Designing an antibody Fv against a plant SUMO-like domain

A surface rich in charged loops poses a chemical problem: its side chains are comfortable in water, and a binder must compensate for the water it displaces. The site considered here, on a Rad60/SUMO-like domain-containing protein from Pentapetalae, mixed acidic and basic loop residues with strands bearing valine, cysteine, glutamate and histidine. Every structure and binding effect described here was predicted by computation, not measured.

Target sequence: MVRAVEESVRKDLDAALQSSPKSVAKEPVEPPPSDREKLVISIQDKDGLKQFRVYMDDKFERLFKMYADRIKVDTKNLVFCFDGDKINPAATPNSLEMEENDIIEVHVKST

Starting Fv: VH: QVQLKQSDAELVKPGASVKISCKASGYTSTKFRIHWVKQKPEQGLDWIGYIRVDNGRTKYNEKFKDKVTLTADKSSSTASMHLNSLTSEDSAVYFCKRNELDYIYWGQGTTLTVSS VL: DILMTQSHKFMSTSVGDRVSITCKASQDIYDFLAWYQQKPGRSPKVLIYSATSRHTGVPDRFTGSGSGTDFTLTISNVQSEDLTDYFCQQSLELPWTFGVGTKLELK

Co-folded model of the target and the binder:
């Protein structure tokens, strides 16, 4: 399961920062956690479906690393596909226009 | 085994419109994209766009978005490419293409000739 | 757009030789690279996907190598049926882009 940043913690931090006047900008303000959309997606492998809750704007490289570590396979030996097309690890659920319960298929590369 | 069968070659006049179809059969997944590729002699290949057959969702190469409209008929598993306002620059072989995991499938190609 | 460059439009070889065809990407595409063979009047036939993985049914004399920006298709023991066109394609980003091809000819 993808570990997303806890929404309550980020919401508290963003609320504290947003109470400051706008003329005081020391660091870029991260968006409130409640503004970052999440979705449930599945990774389908030979053993079945595994569900993950991910942010719509997170890069897949994090999810792929997490999945690969969980099954103890090097990510470079895996191919992740959405709708048949190999996924750019720098892509996001947003950039692929993914919807709730969409399926990513994964398999081990042929040598 | 997946097969992509494309419609027959077309000979058309400038200014006309044409529809090129691609029928998918033998698939092992219910969700897939049909990609379209243009090949002119000696000029290489251009990716045109894709359509997801089950919901009609499209993505277009900016180069073609005013020239091409992609449609799909889920019940017949057929994707269609509509080209408008044809000129001699549209004369090419057009391929449909589908990926399924580590398999890559191409249609046989449809030759479009635009000639006065 | 990611530019795919095949520096040699034509290469001359003989049956039985070893030949290497190169493809260079304008940015890091990791292993998101496919090699195709295309005979005149035919659709492309995939040889290699993911830079190094041989597609089902492709003879083992075809080898893909490289990652990042520099990729090579090597044909060992060239056969007469191999004297045709070869091109690369990146699949990292849309629009997908293709090399213009390398024609392998009899010396």
């Amino acid at each position: 399961m993808v570990r997303a940043v806890e929404e309550s913690v980020r919401k508290d931090l963003d609320a504290a920062l947003q109470s400051s006047p706008k003329s005081v900008a020391k660091e870029p303000v991260e968006p409130p956690p409640s503004d970052r959309e999440k979705l449930v997606i599945s990774i389908q492998d030979k053993d079945g479906l595994k569900q993950f809750r991910v942010y719509m704007d997170d890069k897949f490289e994090r999810l792929f690393k997490m999945y690969a570590d969980r099954i103890k396979v090097d990510t470079k030996n895996l191919v992740f596909c959405f709708d048949g097309d190999k996924i750019n690890p720098a892509a996001t659920p947003n950039s692929l226009e993914m919807e709730e319960n969409d399926i990513i298929e994964v398999h081990v590369k042929s040598t | 085994q997946v097969q992509l069968k494309q419609s027959d070659a077309e000979l058309v006049k400038p200014g006309a419109s044409v529809k090129i179809s691609c029928k998918a059969s033998g698939y092992t997944s219910t969700k897939f994209r049909i990609h379209w590729v243009k090949q002119k002699p000696e000029q290489g290949l251009d990716w045109i766009g894709y359509i997801r057959v089950d919901n009609g969702r499209t993505k277009y190469n900016e180069k073609f978005k005013d020239k091409v409209t992609l449609t799909a008929d889920k019940s017949s598993s057929t994707a269609s490419m509509h080209l408008n306002s044809l000129t001699s620059e549209d004369s090419a072989v057009y391929f449909c293409k589908r990926n399924e995991l580590d398999y890559i499938y191409w249609g046989q190609g449809t030759t479009l000739t635009v000639s006065s | 757009d990611i530019l795919m460059t095949q520096s040699h439009k034509f290469m001359s070889t003989s049956v039985g030789d070893r030949v290497s065809i190169t493809c260079k990407a304008s940015q890091d595409i990791y292993d998101f690279l496919a090699w195709y063979q295309q005979k005149p009047g035919r659709s492309p036939k995939v040889l290699i996907y993911s830079a190094t993985s041989r597609h089902t049914g492709v003879p083992d004399r075809f080898t893909g190598s490289g990652s990042g920006t520099d990729f090579t298709l090597t044909i060992s023991n060239v056969q007469s049926e191999d004297l045709t066109d070869y091109f690369c394609q990146q699949s990292l980003e849309l629009p997908w882009t293709f090399g213009v091809g390398t024609k392998l000819e009899l010396k």

Numbering runs sequentially along each chain. Binder residues are marked heavy or light, and all others belong to the target.

In the starting model, heavy Arg33 and heavy Arg52 formed salt bridges with target Asp83, while heavy Arg33, heavy His35, heavy Asn99 and light Trp96 surrounded Asp85. Light Asp31 paired with Lys86 and Lys109, and light Phe32 lay along residues 86 to 89. Heavy Leu101 and heavy Asp102 rested against His107. Each variant was built from and compared with the working design, meaning the best one so far.

The first variant had threonine in place of heavy Asp102, tyrosine in place of light Asp31, serine in place of light Tyr49 and isoleucine in place of light Arg54. It scored far below the starting design. The Fv sat differently, and light Tyr31 leaned on His107 where the aspartate had bridged two lysines. The other three new residues made no lasting contact, and the hydrogen bonds from light Tyr49 to Ser110 were gone. The lost salt bridges were a plausible cause, but the four edits could not be separated.

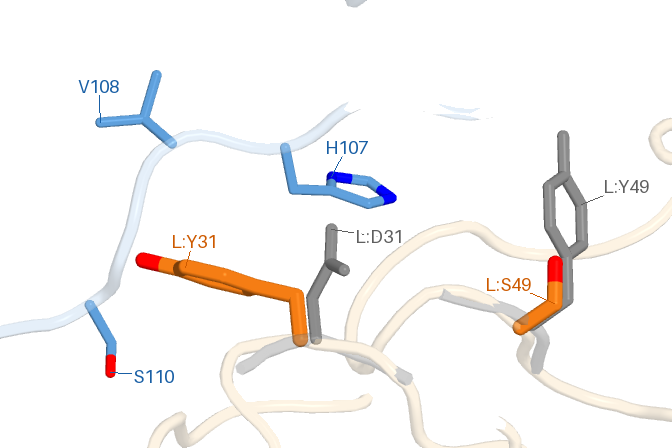
Tyrosine in place of light Asp31 and serine in place of light Tyr49, with old side chains in gray overlaid on the new pose, new ones in orange, and target His107, Val108 and Ser110 in blue. The close-ups each come from a single predicted structure, whose polar contacts are dashed; the discussion ignores those that don't recur across predictions.

With phenylalanine in place of light Leu92, in CDR-L3, predicted affinity was much lower. The residue kept its backbone hydrogen bond and packing with Asn88 and also reached Ala90. Some contacts appeared elsewhere, but heavy Leu101 left Glu105, heavy Asp102 left His107, and light Tyr49 lost a hydrogen bond to Ser110. Fitting the larger ring may have loosened other parts of the interface.

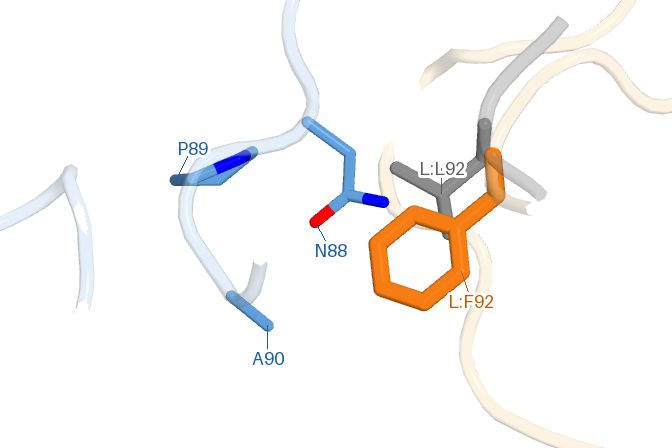
Phenylalanine in place of light Leu92, with target Asn88, Pro89 and Ala90.

Isoleucine in place of heavy Val53, in CDR-H2, was predicted to be harmless, scoring about level with the working design. Neither side chain held a contact with the target, so the extra carbon presumably had little to act on. Valine was retained.

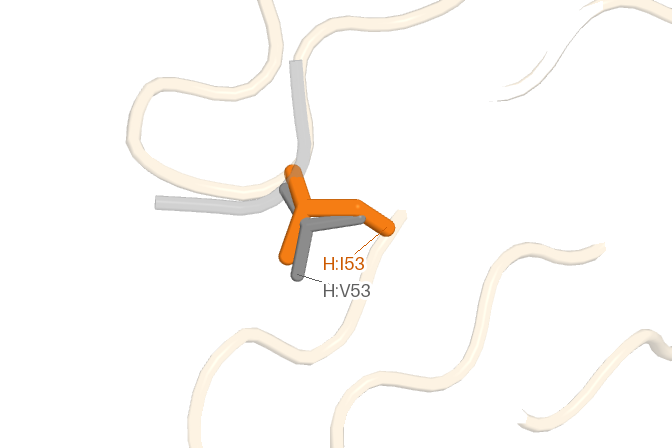
Isoleucine in place of heavy Val53, with no target residue near enough to draw.

Histidine in place of light Leu92 made a far poorer predicted binder. The variant could not be placed reliably on the target, leaving its contacts unknown. Leucine had packed against Asn88, and a more polar, rigid ring may have been a poor substitute.

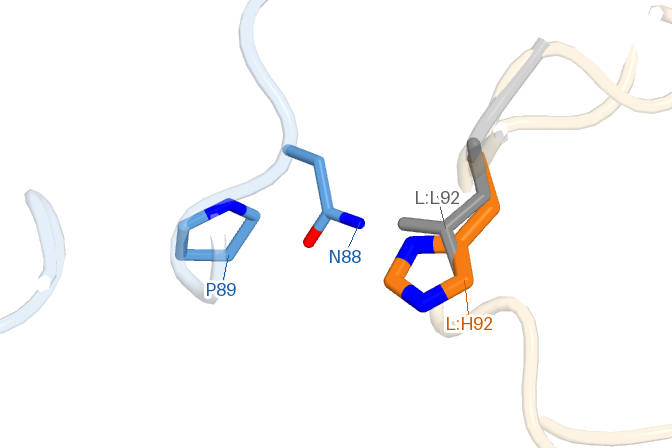
Histidine in place of light Leu92, overlaid on the earlier pose beside target Asn88 and Pro89.

The variant with histidine in place of heavy Arg52, in CDR-H2, was greatly inferior by the score. Arginine had lain against Asp83 and formed a salt bridge with it, whereas the variant had no dependable pose. Histidine is shorter and mostly neutral, so it probably lacked both the reach and the charge for that pairing.

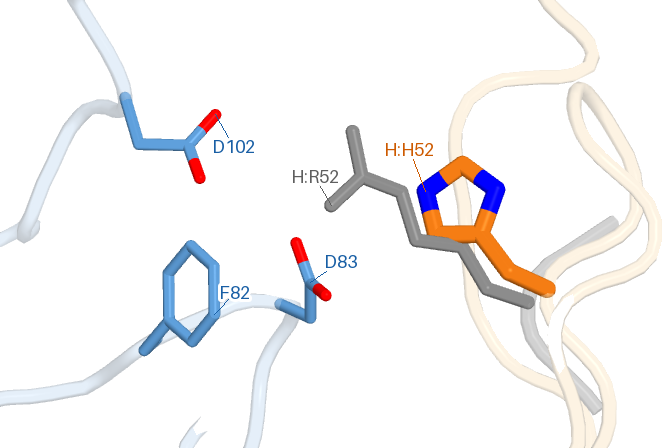
Histidine in place of heavy Arg52, overlaid on the earlier pose beside target Phe82, Asp83 and Asp102.

Asparagine in place of heavy His35, in CDR-H1, lowered predicted affinity. Histidine had both packed against Asp85 and hydrogen-bonded to it, while asparagine made no stable contact. Heavy Arg57 also lost its packing with Glu97. An amide can donate a hydrogen bond, but this shorter side chain apparently fell short of the carboxylate.

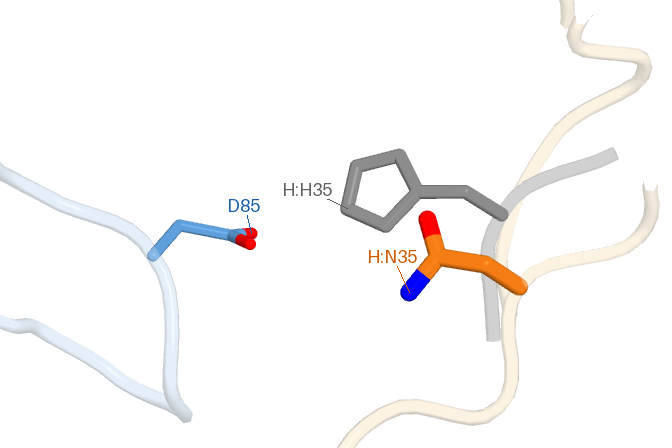
Asparagine in place of heavy His35, with target Asp85.

Leucine in place of light Phe32, in CDR-L1, was predicted to be very harmful. The ring had covered Lys86, Ile87, Asn88 and Pro89, and without it the position of the Fv was uncertain. Since leucine is also hydrophobic, the likely requirement was a broad, flat face to lay along the loop.

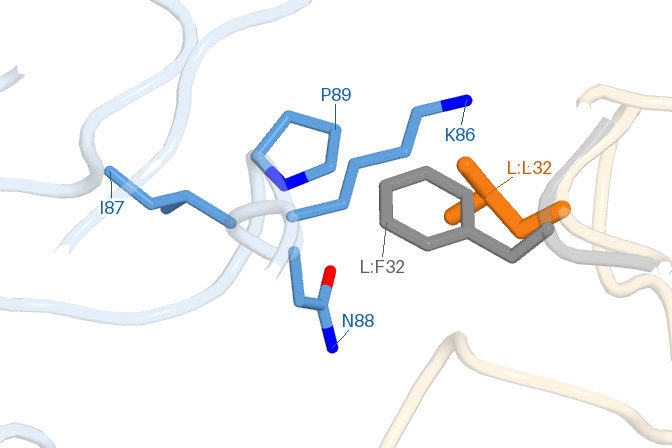
Leucine in place of light Phe32, overlaid on the earlier pose beside target Lys86 through Pro89.

Another variant combined glycine in place of heavy Arg33, serine in place of heavy Arg52, phenylalanine in place of light Tyr49 and histidine in place of light Ser53. Its predicted affinity was far lower, and no trustworthy pose emerged. The edits removed two positive charges facing Asp83 and Asp85 and altered two residues that had hydrogen-bonded to Ser110. Leaving the acidic loop without its charged partners probably mattered, though no single edit could be blamed.

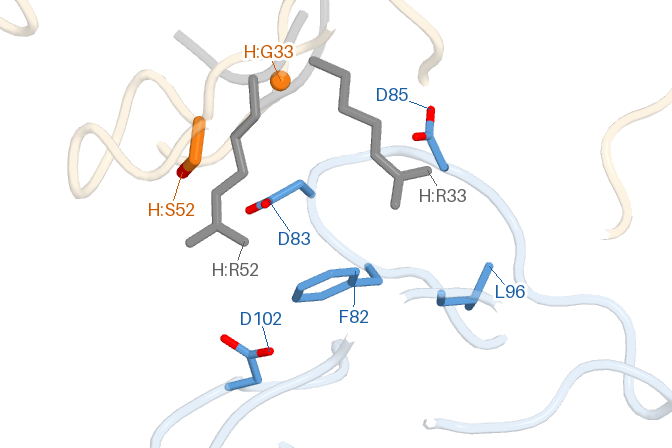
Glycine in place of heavy Arg33 and serine in place of heavy Arg52, with target Phe82, Asp83, Asp85 and Asp102.

Histidine in place of heavy Arg33, in CDR-H1, scored far below the working design. The arginine had paired with both Asp83 and Asp85, and the variant's contacts could not be established. As at heavy position 52, the result suggested that histidine could not stand in for a long, positively charged side chain.

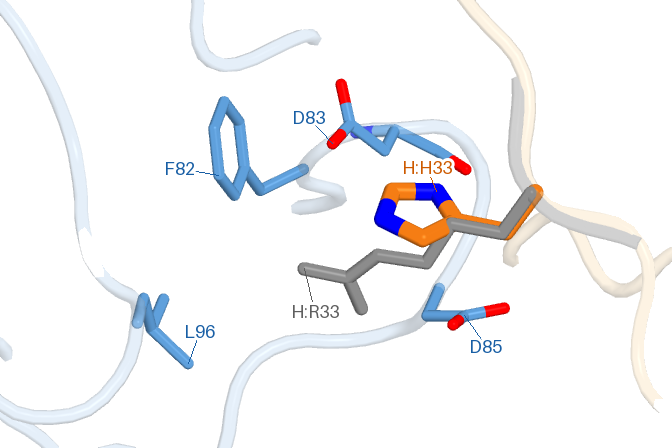
Histidine in place of heavy Arg33, overlaid on the earlier pose beside target Phe82, Asp83 and Asp85.

Threonine in place of heavy Asp102, in CDR-H3, gave a better predicted binder. Threonine kept the contact with His107 and added Val79, while heavy Leu101 gained Cys81 and light Arg54 made a backbone hydrogen bond to Ser110. A neutral side chain with a methyl group probably suited this partly nonpolar strand surface better than a carboxylate. The edit entered the working design, and it suggested that the first variant had suffered from its light-chain edits.

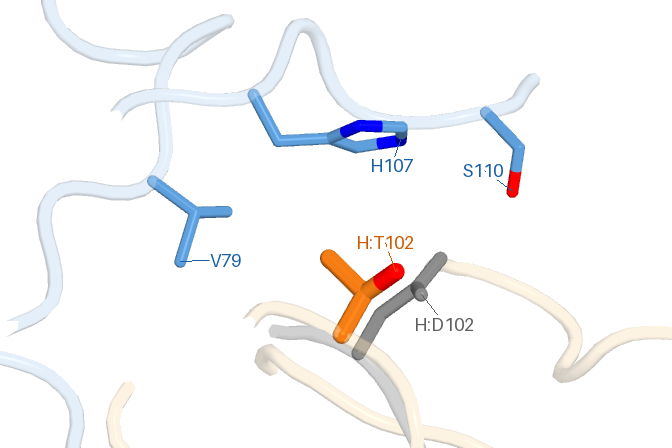
Threonine in place of heavy Asp102, with target Val79, His107 and Ser110.

With asparagine in place of light Asp31, in CDR-L1, predicted affinity was sharply lower. Aspartate had bridged Lys86 and Lys109, and the variant settled into no reliable pose. Because asparagine keeps nearly the same shape while dropping the charge, this pointed to the charge as the important feature.

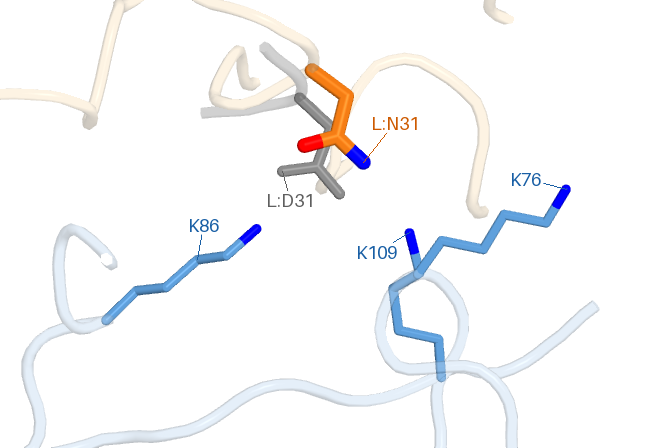
Asparagine in place of light Asp31, overlaid on the earlier pose beside target Lys76, Lys86 and Lys109.

Phenylalanine in place of light Leu92, now alongside heavy Thr102, was inferior by the score. Its contacts with Asn88 matched those of leucine, but heavy Arg57 lost its salt bridge to Glu99 and heavy Thr102 came away from Val79. Once more the ring's apparent cost showed up elsewhere in the interface.

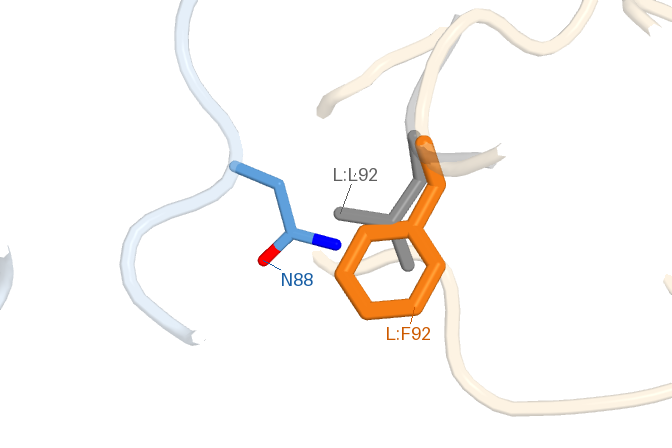
Phenylalanine in place of light Leu92, with target Asn88.

The next variant carried tyrosine in place of heavy Phe32, lysine in place of heavy Arg33, tryptophan in place of heavy Asp54 and tyrosine in place of heavy Leu101. It scored above the working design. Heavy Lys33 kept the salt bridge to Asp85, gave up the one to Asp83, and added packing against Phe82 and a hydrogen bond to its backbone. Heavy Tyr101 traded Glu105 for Val79, still covered Cys81 and His107, and formed a backbone-to-backbone hydrogen bond with Gly84. Heavy Tyr32 only grazed Asp83, as phenylalanine had, and heavy position 54 stayed out of steady contact.

Nearby, heavy Arg52 moved its packing from Asp83 to Phe82 and gained a salt bridge to target Asp102, although heavy Thr102 lost Val79 and heavy Arg57 lost its hydrogen bond to Glu97. The gain could be credited only to the set, and all four edits were carried forward.

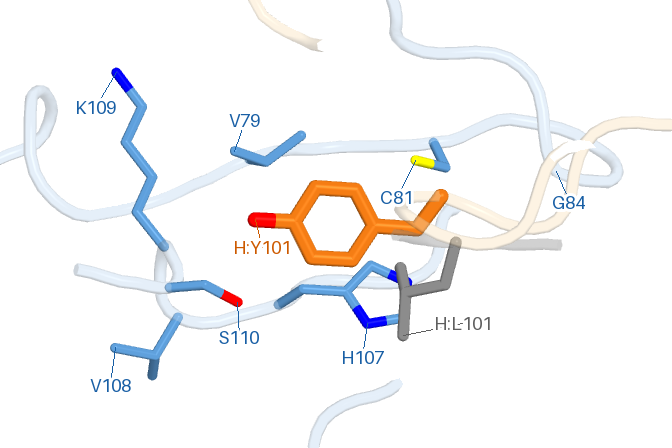
Tyrosine in place of heavy Leu101, with target residues including Val79, Cys81, Gly84 and His107.

Asparagine in place of light Leu92 produced a poorer predicted binder. A hydrogen bond to Asn88 replaced leucine's packing, and new contacts elsewhere did not make up the difference. Such a bond competes with water, so it may have been worth less than the nonpolar contact it displaced.

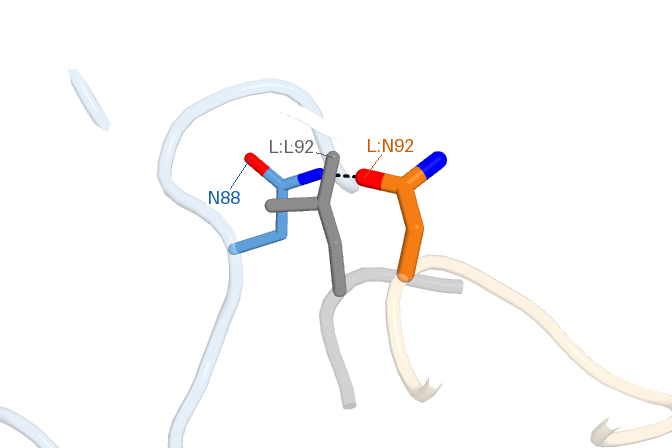
Asparagine in place of light Leu92, with target Asn88.

With phenylalanine in place of heavy Ser29, in CDR-H1, predicted affinity was higher. Neither residue engaged the target, but the neighbors changed: heavy Lys31 formed a salt bridge with Glu105, and heavy Tyr32 settled against Asp83 and Gly84. Some contacts went, including heavy Lys59 with Glu97 and heavy Tyr101 with Cys81. A hydrophobic residue here commonly anchors CDR-H1 to its own domain, so the ring may have helped by positioning the loop. The edit joined the working design.

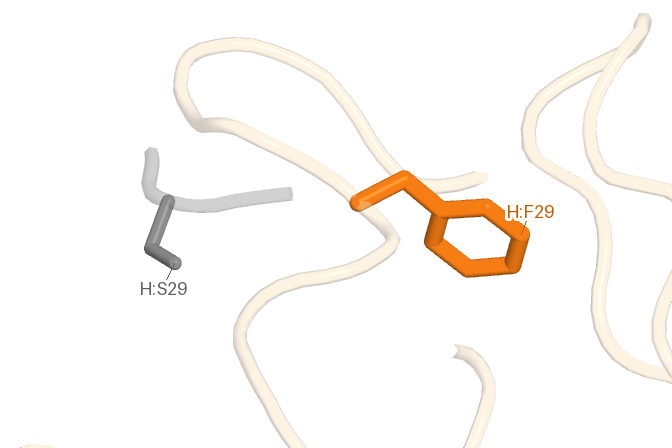
Phenylalanine in place of heavy Ser29, with the old binder overlaid on the new pose and no target residue near enough to draw.

Tryptophan in place of light Asp31 was predicted to be strongly harmful. The pose shifted, and the indole spread over Val79, His107, Val108 and Lys109. Both salt bridges disappeared, as did the hydrogen bond from light Ser50 to Lys86. Broad packing apparently could not replace charge pairing here.

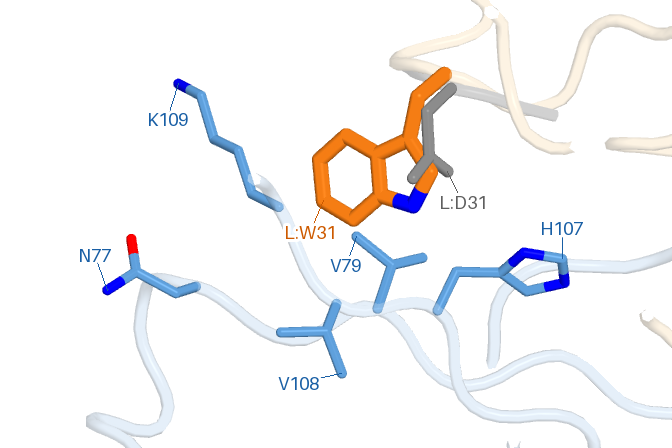
Tryptophan in place of light Asp31, with the old binder overlaid on the new pose beside target Val79, His107, Val108 and Lys109.

A further variant had leucine in place of heavy Arg57, alanine in place of heavy Lys59, glutamine in place of heavy Glu100 and tryptophan in place of heavy Tyr101. By the score it was far inferior. Heavy Leu57 touched Glu97 but could not keep the salt bridge to Glu99, and heavy Ala59 lost the lysine's glancing contacts with Ser95 and Glu97. Heavy Gln100 brushed Gly84 much as before. Heavy Trp101 retained Val79 and His107 and added Cys81 and a backbone bond to Gly84, while heavy His35 lost its packing with Asp85. Removing two positive charges beside target glutamates was a plausible cause, but none of these edits was tested alone.

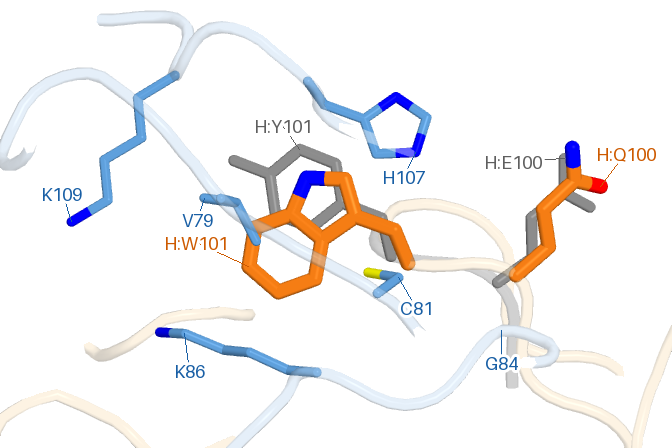
Tryptophan in place of heavy Tyr101 and glutamine in place of heavy Glu100, with target Val79, Cys81, Gly84 and His107.

Glutamine in place of light Asp31 made a much poorer predicted binder. The neutral amide held neither Lys86 nor Lys109, and heavy Tyr32, heavy His35 and heavy Arg52 all lost packing against the acidic loop. The aspartate's salt bridges may therefore have helped seat the whole Fv.

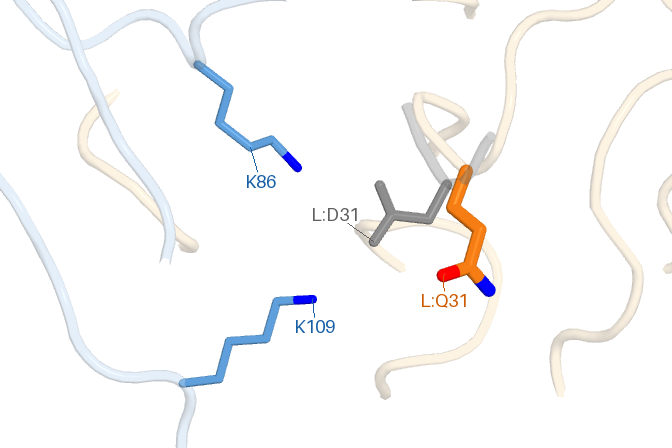
Glutamine in place of light Asp31, with target Lys86 and Lys109.

The best design overall was the one completed by phenylalanine in place of heavy Ser29. Its heavy chain also carried Tyr32, Lys33, Trp54, Tyr101 and Thr102, and its light chain was unchanged. It scored far above the starting design, and its interface was modelled with confidence.

Final Fv: VH: QVQLKQSDAELVKPGASVKISCKASGYTFTKYKIHWVKQKPEQGLDWIGYIRVWNGRTKYNEKFKDKVTLTADKSSSTASMHLNSLTSEDSAVYFCKRNEYTYIYWGQGTTLTVSS VL: DILMTQSHKFMSTSVGDRVSITCKASQDIYDFLAWYQQKPGRSPKVLIYSATSRHTGVPDRFTGSGSGTDFTLTISNVQSEDLTDYFCQQSLELPWTFGVGTKLELK

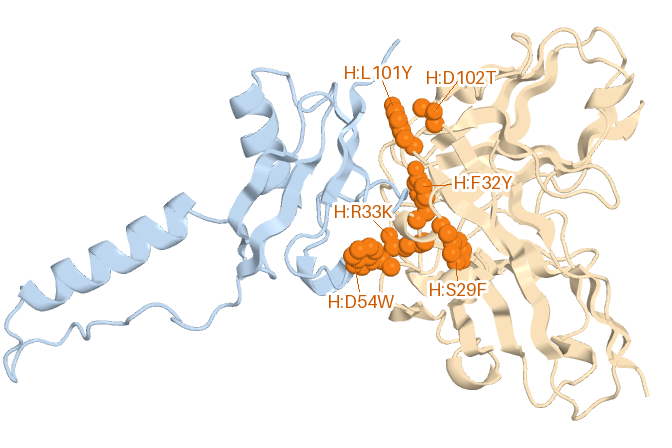
The whole final complex, with the target in pale blue, the binder in pale orange and side chains that differ from the start as orange spheres.

The predictions favored a binder that matched this target's charges locally. The loop bearing Asp83 and Asp85 called for long, positive side chains, arginine or lysine at heavy 33 and arginine at heavy 52, supported by hydrogen bonds from heavy His35 and heavy Asn99. Heavy Lys31 and heavy Arg57 supplied partners for Glu105 and Glu99. Lys86 and Lys109 called for aspartate at light 31, where every neutral replacement tried came with much lower predicted affinity.

Around those charges, the predictions favored an aromatic face at light 32, leucine at light 92 and threonine at heavy 102, with phenylalanine at heavy 29 apparently acting indirectly. Tyrosine at heavy 101 covered Val79 and His107, although its own contribution was never isolated. They disfavored histidine as a substitute for arginine, a shorter side chain at heavy 35, rings or polar groups at light 92, and trading the salt bridges of light Asp31 for bulk.